The target was ferrous iron transport protein A from Bacillota, possibly just one domain of it. Its binding site combined exposed strands, adjoining loops and a largely hydrophobic helical patch.

Target sequence: MTLDLIKRGQCFKINRIDNETVRSQAIRFGIAEGEWLTCEEVVPAGPIVIRKNRQQIAMGRQLAKEISISLN

Starting nanobody: QVQLQESGGGLVQAGGSLRLSCAGSGRTDSIYFMAWFRQAPGKEREFVSSIIWGTGNTVYRDSVKGRFTIARDNAANAVYLQMNSLKPEDTAVYYCAAYLRNEIGFYWGQGTQVTVSS

Computed backbone of the complex, before any changes:
Amino acid sequence: MTLDLIKRGQCFKINRIDNETVRSQAIRFGIAEGEWLTCEEVVPAGPIVIRKNRQQIAMGRQLAKEISISLN
Amino acid sequence: QVQLQESGGGLVQAGGSLRLSCAGSGRTDSIYFMAWFRQAPGKEREFVSSIIWGTGNTVYRDSVKGRFTIARDNAANAVYLQMNSLKPEDTAVYYCAAYLRNEIGFYWGQGTQVTVSS
Repeated sequence: MTLDLIKRGQCFKINRIDNETVRSQAIRFGIAEGEWLTCEEVVPAGPIVIRKNRQQIAMGRQLAKEISISLN
Repeated sequence: QVQLQESGGGLVQAGGSLRLSCAGSGRTDSIYFMAWFRQAPGKEREFVSSIIWGTGNTVYRDSVKGRFTIARDNAANAVYLQMNSLKPEDTAVYYCAAYLRNEIGFYWGQGTQVTVSS
């Protein structure tokens, strides 16, 4: 599934990011293949707020559609 | 490209009120979404409230619904958080965060301390 379908409170693993531009942006925040993260909030009509360790990261739905994930 | 400065924190008795402000500078016309987070001593930083710039739609953490109100100041490039009926468990450093459309990540303010005494 893709990250744009995530629900609040779900833990997920990054499977694949095929788009090179998206991958380059994401890796700066530790969003890379094989990493585990948690969805903190899904803002209606807004960004997804995810957490890695102690860091909160916002991401738009368009970018999230390009990130393949697995649920825990 | 965006700088955020919080203000309005302080010491207040339980049941009291405070209003936090977050003023933005830089590429503020690209802001799509602003949020408040808080971090209590020994705890992880947590989401409190948010507002979508264009629509005015708001989200609140369950524990603050009905007590806190987030709003945009139309006359200034700012957002504020009205905090009513404050409880000791609201004690934390409050952080303002901005999300710019088509980016990843947040721009963060420095934080403002709120202390609620019993």

All structures and binding effects here came from computation, not measurement. Residues were numbered sequentially along each chain, not by an antibody scheme.

The nanobody's CDR3 lay along the target's Gln56 to Gly60 and reached the helical patch around Phe29. CDR1 and CDR2 covered target Val43 to Pro47, while framework residues met Glu40, Glu41, Arg51 and Gln56. Every mutation was in the nanobody, and each variant was made from and compared with the current lead, initially the starting design.

The first variant combined Glu103 to Tyr and Phe106 to Tyr in CDR3. Glu103 had grazed target Ala58, Gly60 and Leu63, while Phe106 had rested on Val49 and Gln56 to Ala58. Predicted affinity was far lower. No reliable pose emerged, and neither mutation could be blamed alone.

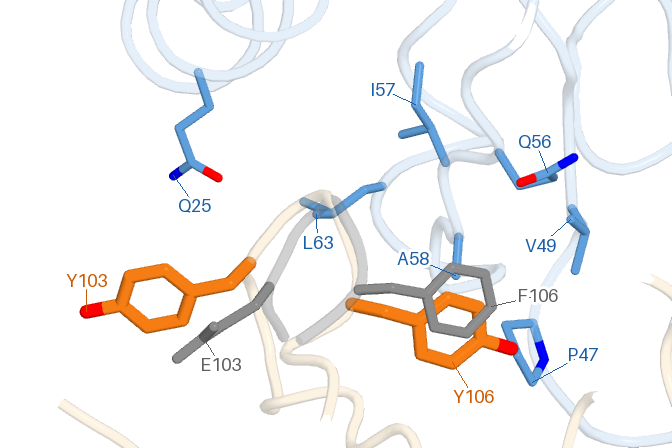
Glu103 to Tyr and Phe106 to Tyr near target Val49, Ala58 and Leu63, with old side chains gray, new ones orange and target residues blue. In every panel, a dashed line is a polar contact in that particular model; the text goes by what most predictions agree on, which may be fewer bonds.

Next came Ile104 to Phe with Gly105 to Met. Ile104 had nestled among target Gln25, Ala26, Phe29, Met59 and Leu63, and Gly105 had formed a backbone hydrogen bond with Ala58. The pair was predicted to impair binding. The pose was uncertain, but added bulk could have crowded either position.

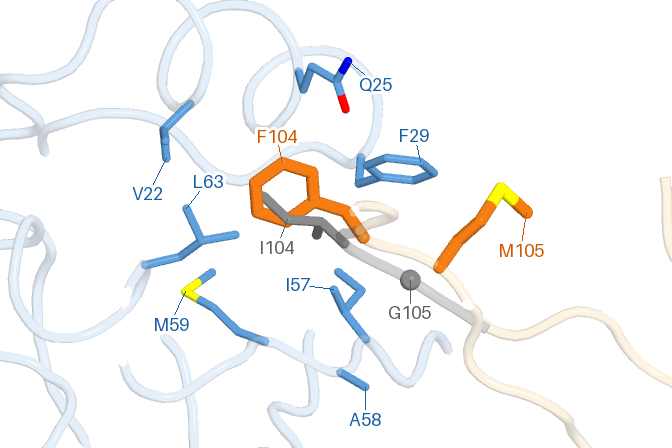
Ile104 to Phe and Gly105 to Met near target Phe29, Ala58 and Met59.

Tyr32 to Asp, in CDR1, was paired with Phe106 to Leu. Tyr32 had hydrogen-bonded to the target's Ala45 backbone and leaned on Gly46 and Pro47, while Phe106 had covered Val49 and the Gln56 strand. Predicted affinity was about the same. Asp32 made no lasting contact, and Leu106 kept Gln56 to Ala58 but lost Val49, suggesting that neither aromatic ring was essential.

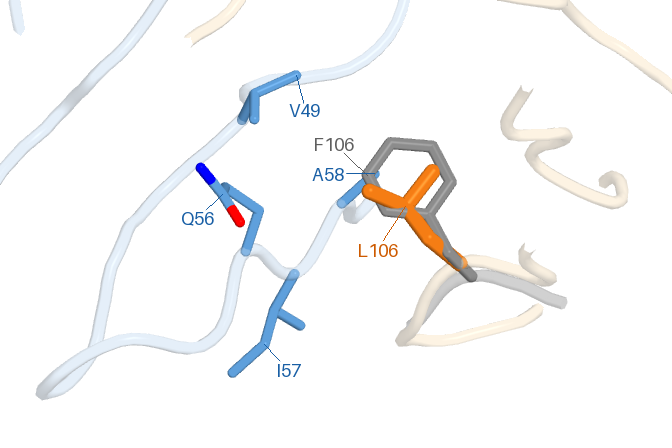
Phe106 to Leu beside target Val49 and Gln56 to Ala58.

Another variant carried Phe33 to His in CDR1 and Ser50 to Trp in CDR2. Phe33 had lain against target Val43 and Pro47, and Ser50 had only brushed Val43. Together they were predicted to impair binding severely. No dependable pose was found; a more polar ring on this nonpolar surface or crowding by tryptophan might have been responsible.

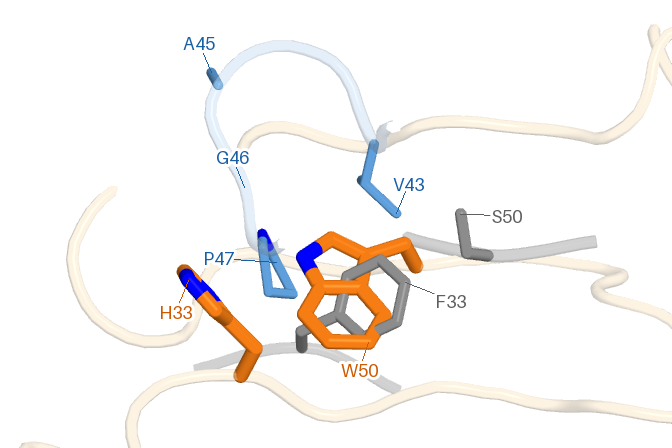
Phe33 to His and Ser50 to Trp near target Val43 and Pro47.

Ile52 to Leu altered a CDR2 residue that touched target Val43 and Ala45. Predicted binding hardly changed. Leucine kept both contacts and reached Gly46, so either hydrophobic isomer seemed to fit.

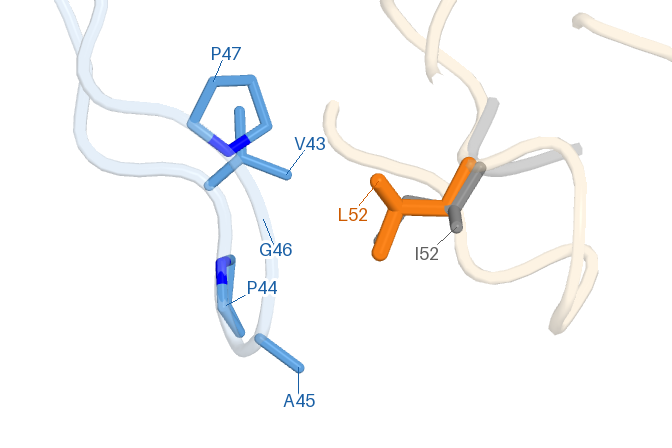
Ile52 to Leu beside target Val43, Ala45 and Gly46.

Gly105 to Arg put a long side chain on the residue whose backbone bonded to target Ala58. Predicted affinity fell. Arginine reached Phe29, but the Ala58 bond disappeared, as did the hydrogen bonds from nanobody Tyr32 to Ala45 and from the Arg45 side chain to Gln56. The side chain probably disturbed the close approach of the backbones.

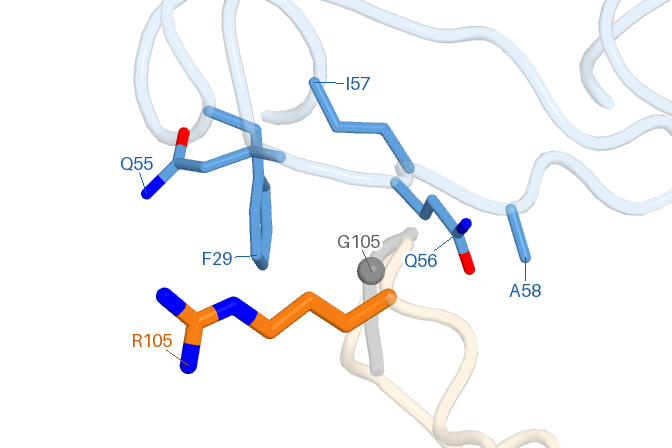
Gly105 to Arg near target Phe29 and Ala58.

Tyr99 to Ser was tried with Glu103 to Leu. Tyr99 had touched target Pro47, Ala58 and Met59 and hydrogen-bonded to the Gly60 backbone, whereas Glu103 had been peripheral. Predicted affinity stayed roughly level. Both new residues made only glancing contacts. Nanobody Tyr32 lost Ala45 and Gly46, while Ile104 gained a backbone hydrogen bond to target Gln25, perhaps compensating.

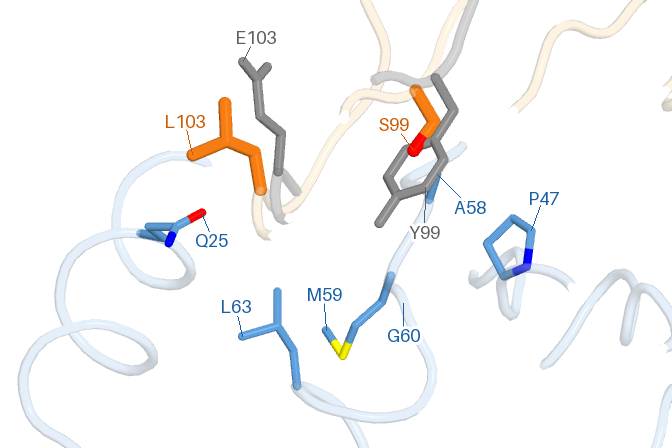
Tyr99 to Ser and Glu103 to Leu near target Gln25, Ala58 and Leu63.

Gly105 to Ile placed a branched side chain at the backbone pairing with target Ala58. It was predicted to weaken binding. The complex could not be modelled with confidence, and a lack of room beside the strand was a plausible cause.

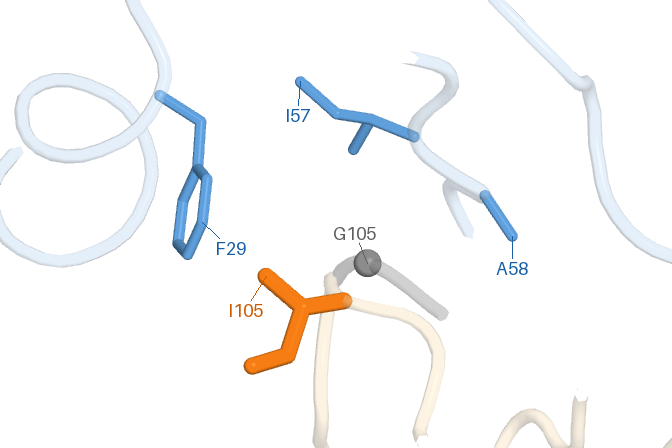
Gly105 to Ile near target Phe29, Ile57 and Ala58.

Tyr99 to Phe removed the hydroxyl from a residue that bonded to target Gly60. The predicted effect was negligible. The ring still met Pro47, Ala58 and Met59, so the lost hydrogen bond had apparently contributed little.

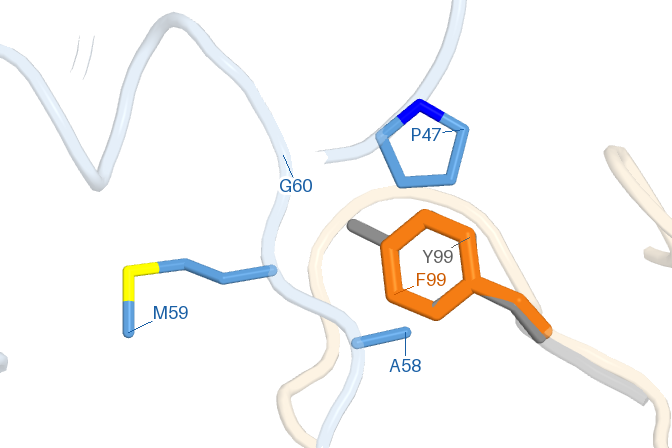
Tyr99 to Phe beside target Pro47, Ala58 and Gly60.

Tyr99 to His put a smaller, polar ring where tyrosine had spanned target Pro47 and Ala58 to Gly60. Predicted affinity was higher, and this variant became the current lead. His99 touched only Ala58, and nanobody Ile104 gained a backbone hydrogen bond to target Gln25. Nanobody Tyr32 lost Ala45 and Gly46, and Phe47 lost Glu41. The Ser99 variant had gained the same bond without benefit, so the contacts did not explain the improvement.

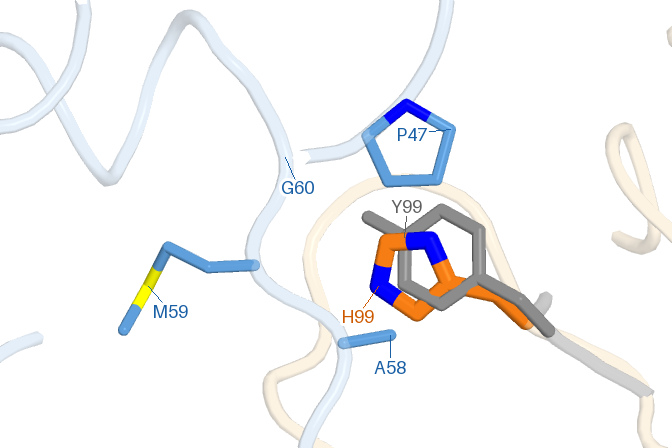
Tyr99 to His beside target Pro47, Ala58 and Gly60.

With His99 in place, Tyr32 to Gly was combined with Ile104 to Tyr. Tyr32 had retained target Pro47, and Ile104 had occupied the helical patch. Predicted affinity dropped sharply, and no trustworthy pose remained. Since Tyr32 had been replaceable earlier, a poorly fitting Tyr104 was the likelier cause, though it was not tested alone.

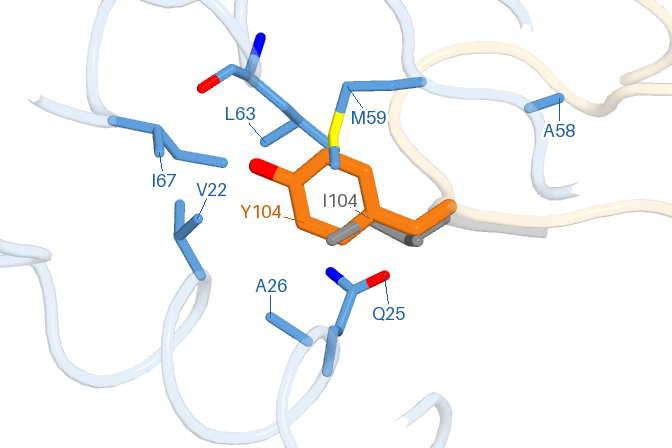
Ile104 to Tyr, laid onto the earlier design's pose, near target Gln25, Ala26, Met59 and Leu63.

Ile52 to Leu was then tested in the current lead, where Ile52 touched only target Val43. It left predicted affinity essentially unchanged. Leucine added Gly46 and nanobody Phe47 regained Glu41, suggesting that such extra contacts mattered little.

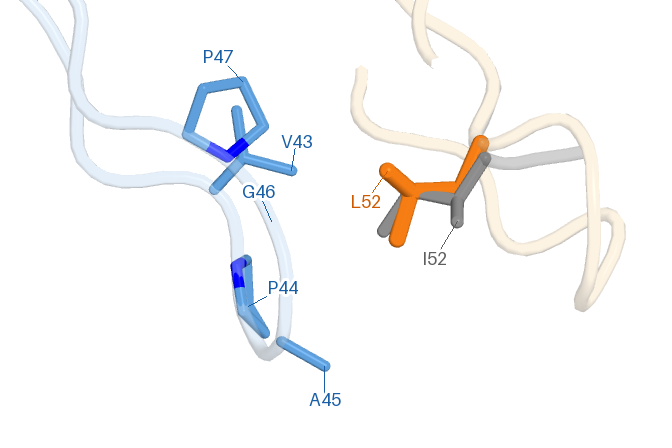
Ile52 to Leu in the His99 design, beside target Val43 and Gly46.

Glu103 to Pro came with Gly105 to Asp. Glu103 had skimmed target Gln25, Ala58 and Leu63, and Gly105 had held the Ala58 backbone bond. This variant was predicted to impair binding greatly. Pro103 met Phe29, Asp105 lost the bond, and the nanobody shifted, breaking the salt bridge between its Glu44 and target Arg51. Either mutation could have distorted CDR3.

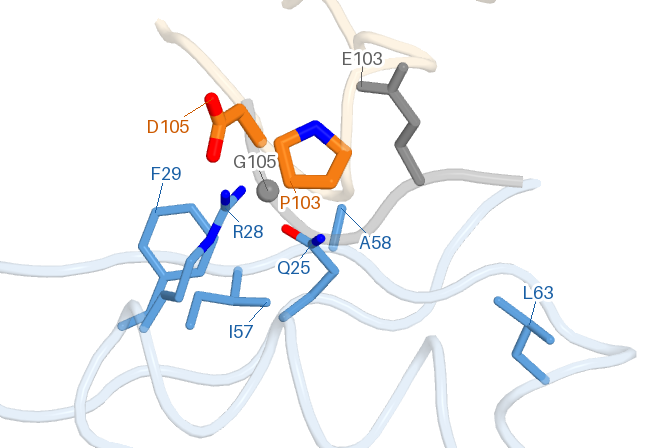
Glu103 to Pro and Gly105 to Asp near target Phe29 and Ala58.

Leu100 to Arg and Asn102 to Asp introduced opposite charges into CDR3. Leu100 had made no persistent target contact, and Asn102 had lightly touched Gln25 and Leu63. The pair was predicted to improve binding and was carried forward with His99 as the current lead. Neither position changed its contacts. The charges might have steadied the loop or improved longer-range electrostatics, but their separate effects were unknown.

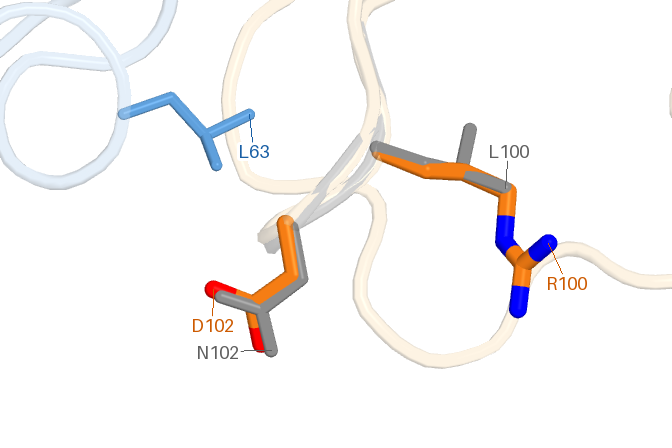
Leu100 to Arg and Asn102 to Asp, shown with target Leu63.

Ile104 to Gly removed the side chain seated among target Gln25, Ala26, Phe29, Met59 and Leu63. Predicted affinity was much lower. No convincing pose was obtained, consistent with the loss of a hydrophobic anchor.

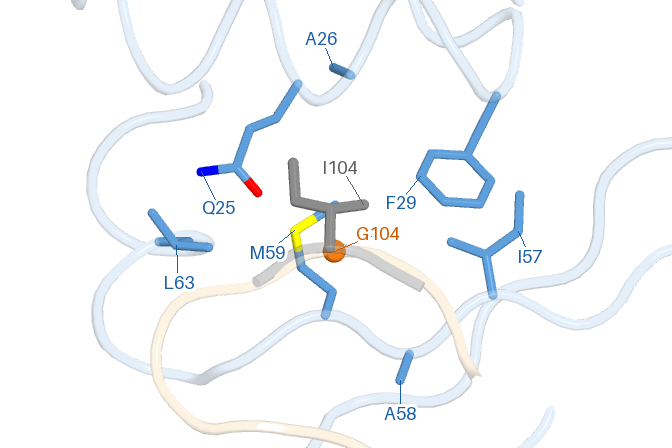
Ile104 to Gly, laid onto the earlier design's pose, near target Ala26, Phe29, Met59 and Leu63.

Tyr32 to Arg was joined by Gly105 to Glu. Tyr32 had rested on target Gly46 and Pro47, and Gly105 had paired with Ala58. A large loss of affinity was predicted. Arg32 found no stable partner, Glu105 traded the Ala58 bond for contact with Phe29, and nanobody Ile104 lost Leu63. The resemblance to the Arg105 variant pointed toward position 105, whatever the charge.

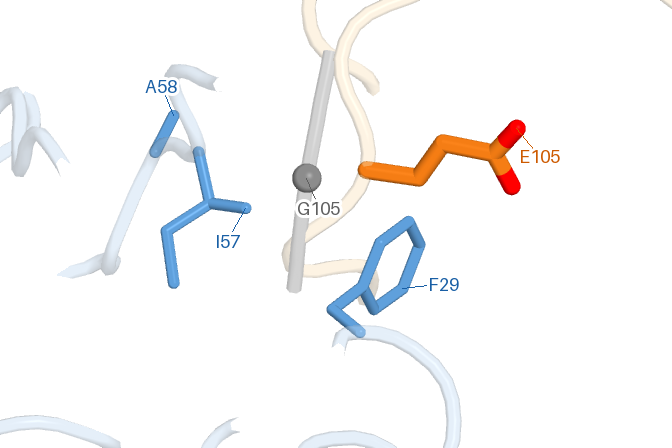
Gly105 to Glu near target Phe29 and Ala58.

Ile104 to Trp enlarged the residue that sat in the target's helical patch and bonded through its backbone to Gln25. This was predicted to impair binding markedly. Tryptophan kept the same neighbors and reached Ile67, but a side-chain hydrogen bond to Gln25 replaced the backbone one. Fit apparently mattered more than added contact.

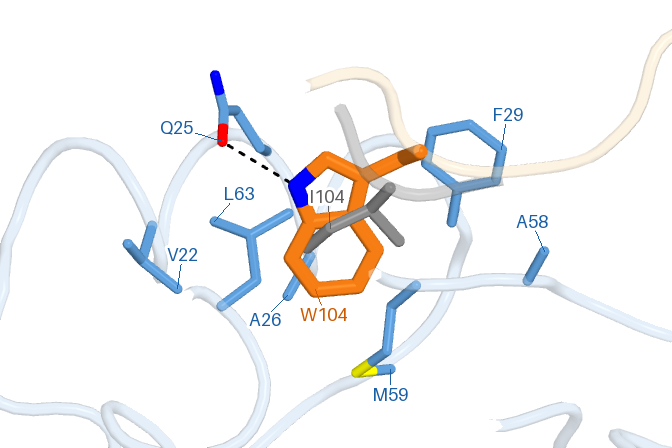
Ile104 to Trp among target Gln25, Ala26, Phe29, Met59 and Leu63.

The best design overall carried Tyr99 to His, Leu100 to Arg and Asn102 to Asp. Its predicted affinity was far higher than that of the start, and its interface was modelled with confidence.

Final nanobody: QVQLQESGGGLVQAGGSLRLSCAGSGRTDSIYFMAWFRQAPGKEREFVSSIIWGTGNTVYRDSVKGRFTIARDNAANAVYLQMNSLKPEDTAVYYCAAHRRDEIGFYWGQGTQVTVSS

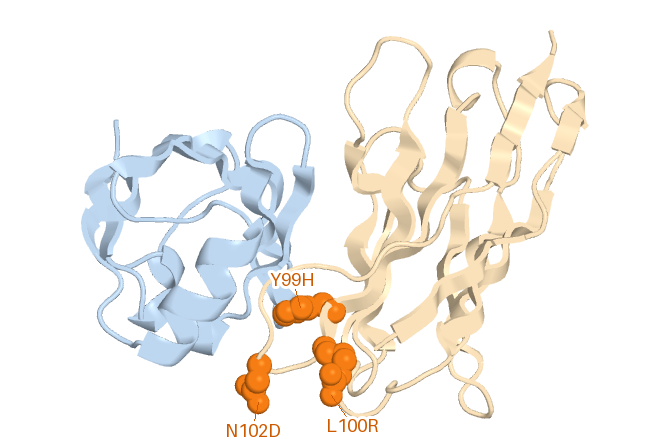
The final complex, with the target pale blue, the nanobody pale orange and the side chains that differ from the start as orange spheres.

Against this target, the predictions favored a medium-sized aliphatic side chain, isoleucine, at nanobody position 104 to fill the patch around target Ala26, Phe29, Met59 and Leu63. They also favored glycine at 105, pairing with the Ala58 backbone. Every variant that altered either residue had lower predicted affinity, arguing against aromatic rings or glycine at 104 and against added side chains at 105.

Around this core, the best design kept hydrophobic Phe106 on the target's Gln56 strand and Phe33 on Val43 and Pro47. Framework Phe37, Arg45 and Trp108 met target Gln56, and Glu44 paired with Arg51, though these framework positions were never varied. Positions 32 and 52 appeared more forgiving. The predicted gains came from histidine at 99 and from Arg100 with Asp102, none of which enlarged its own contact with the target.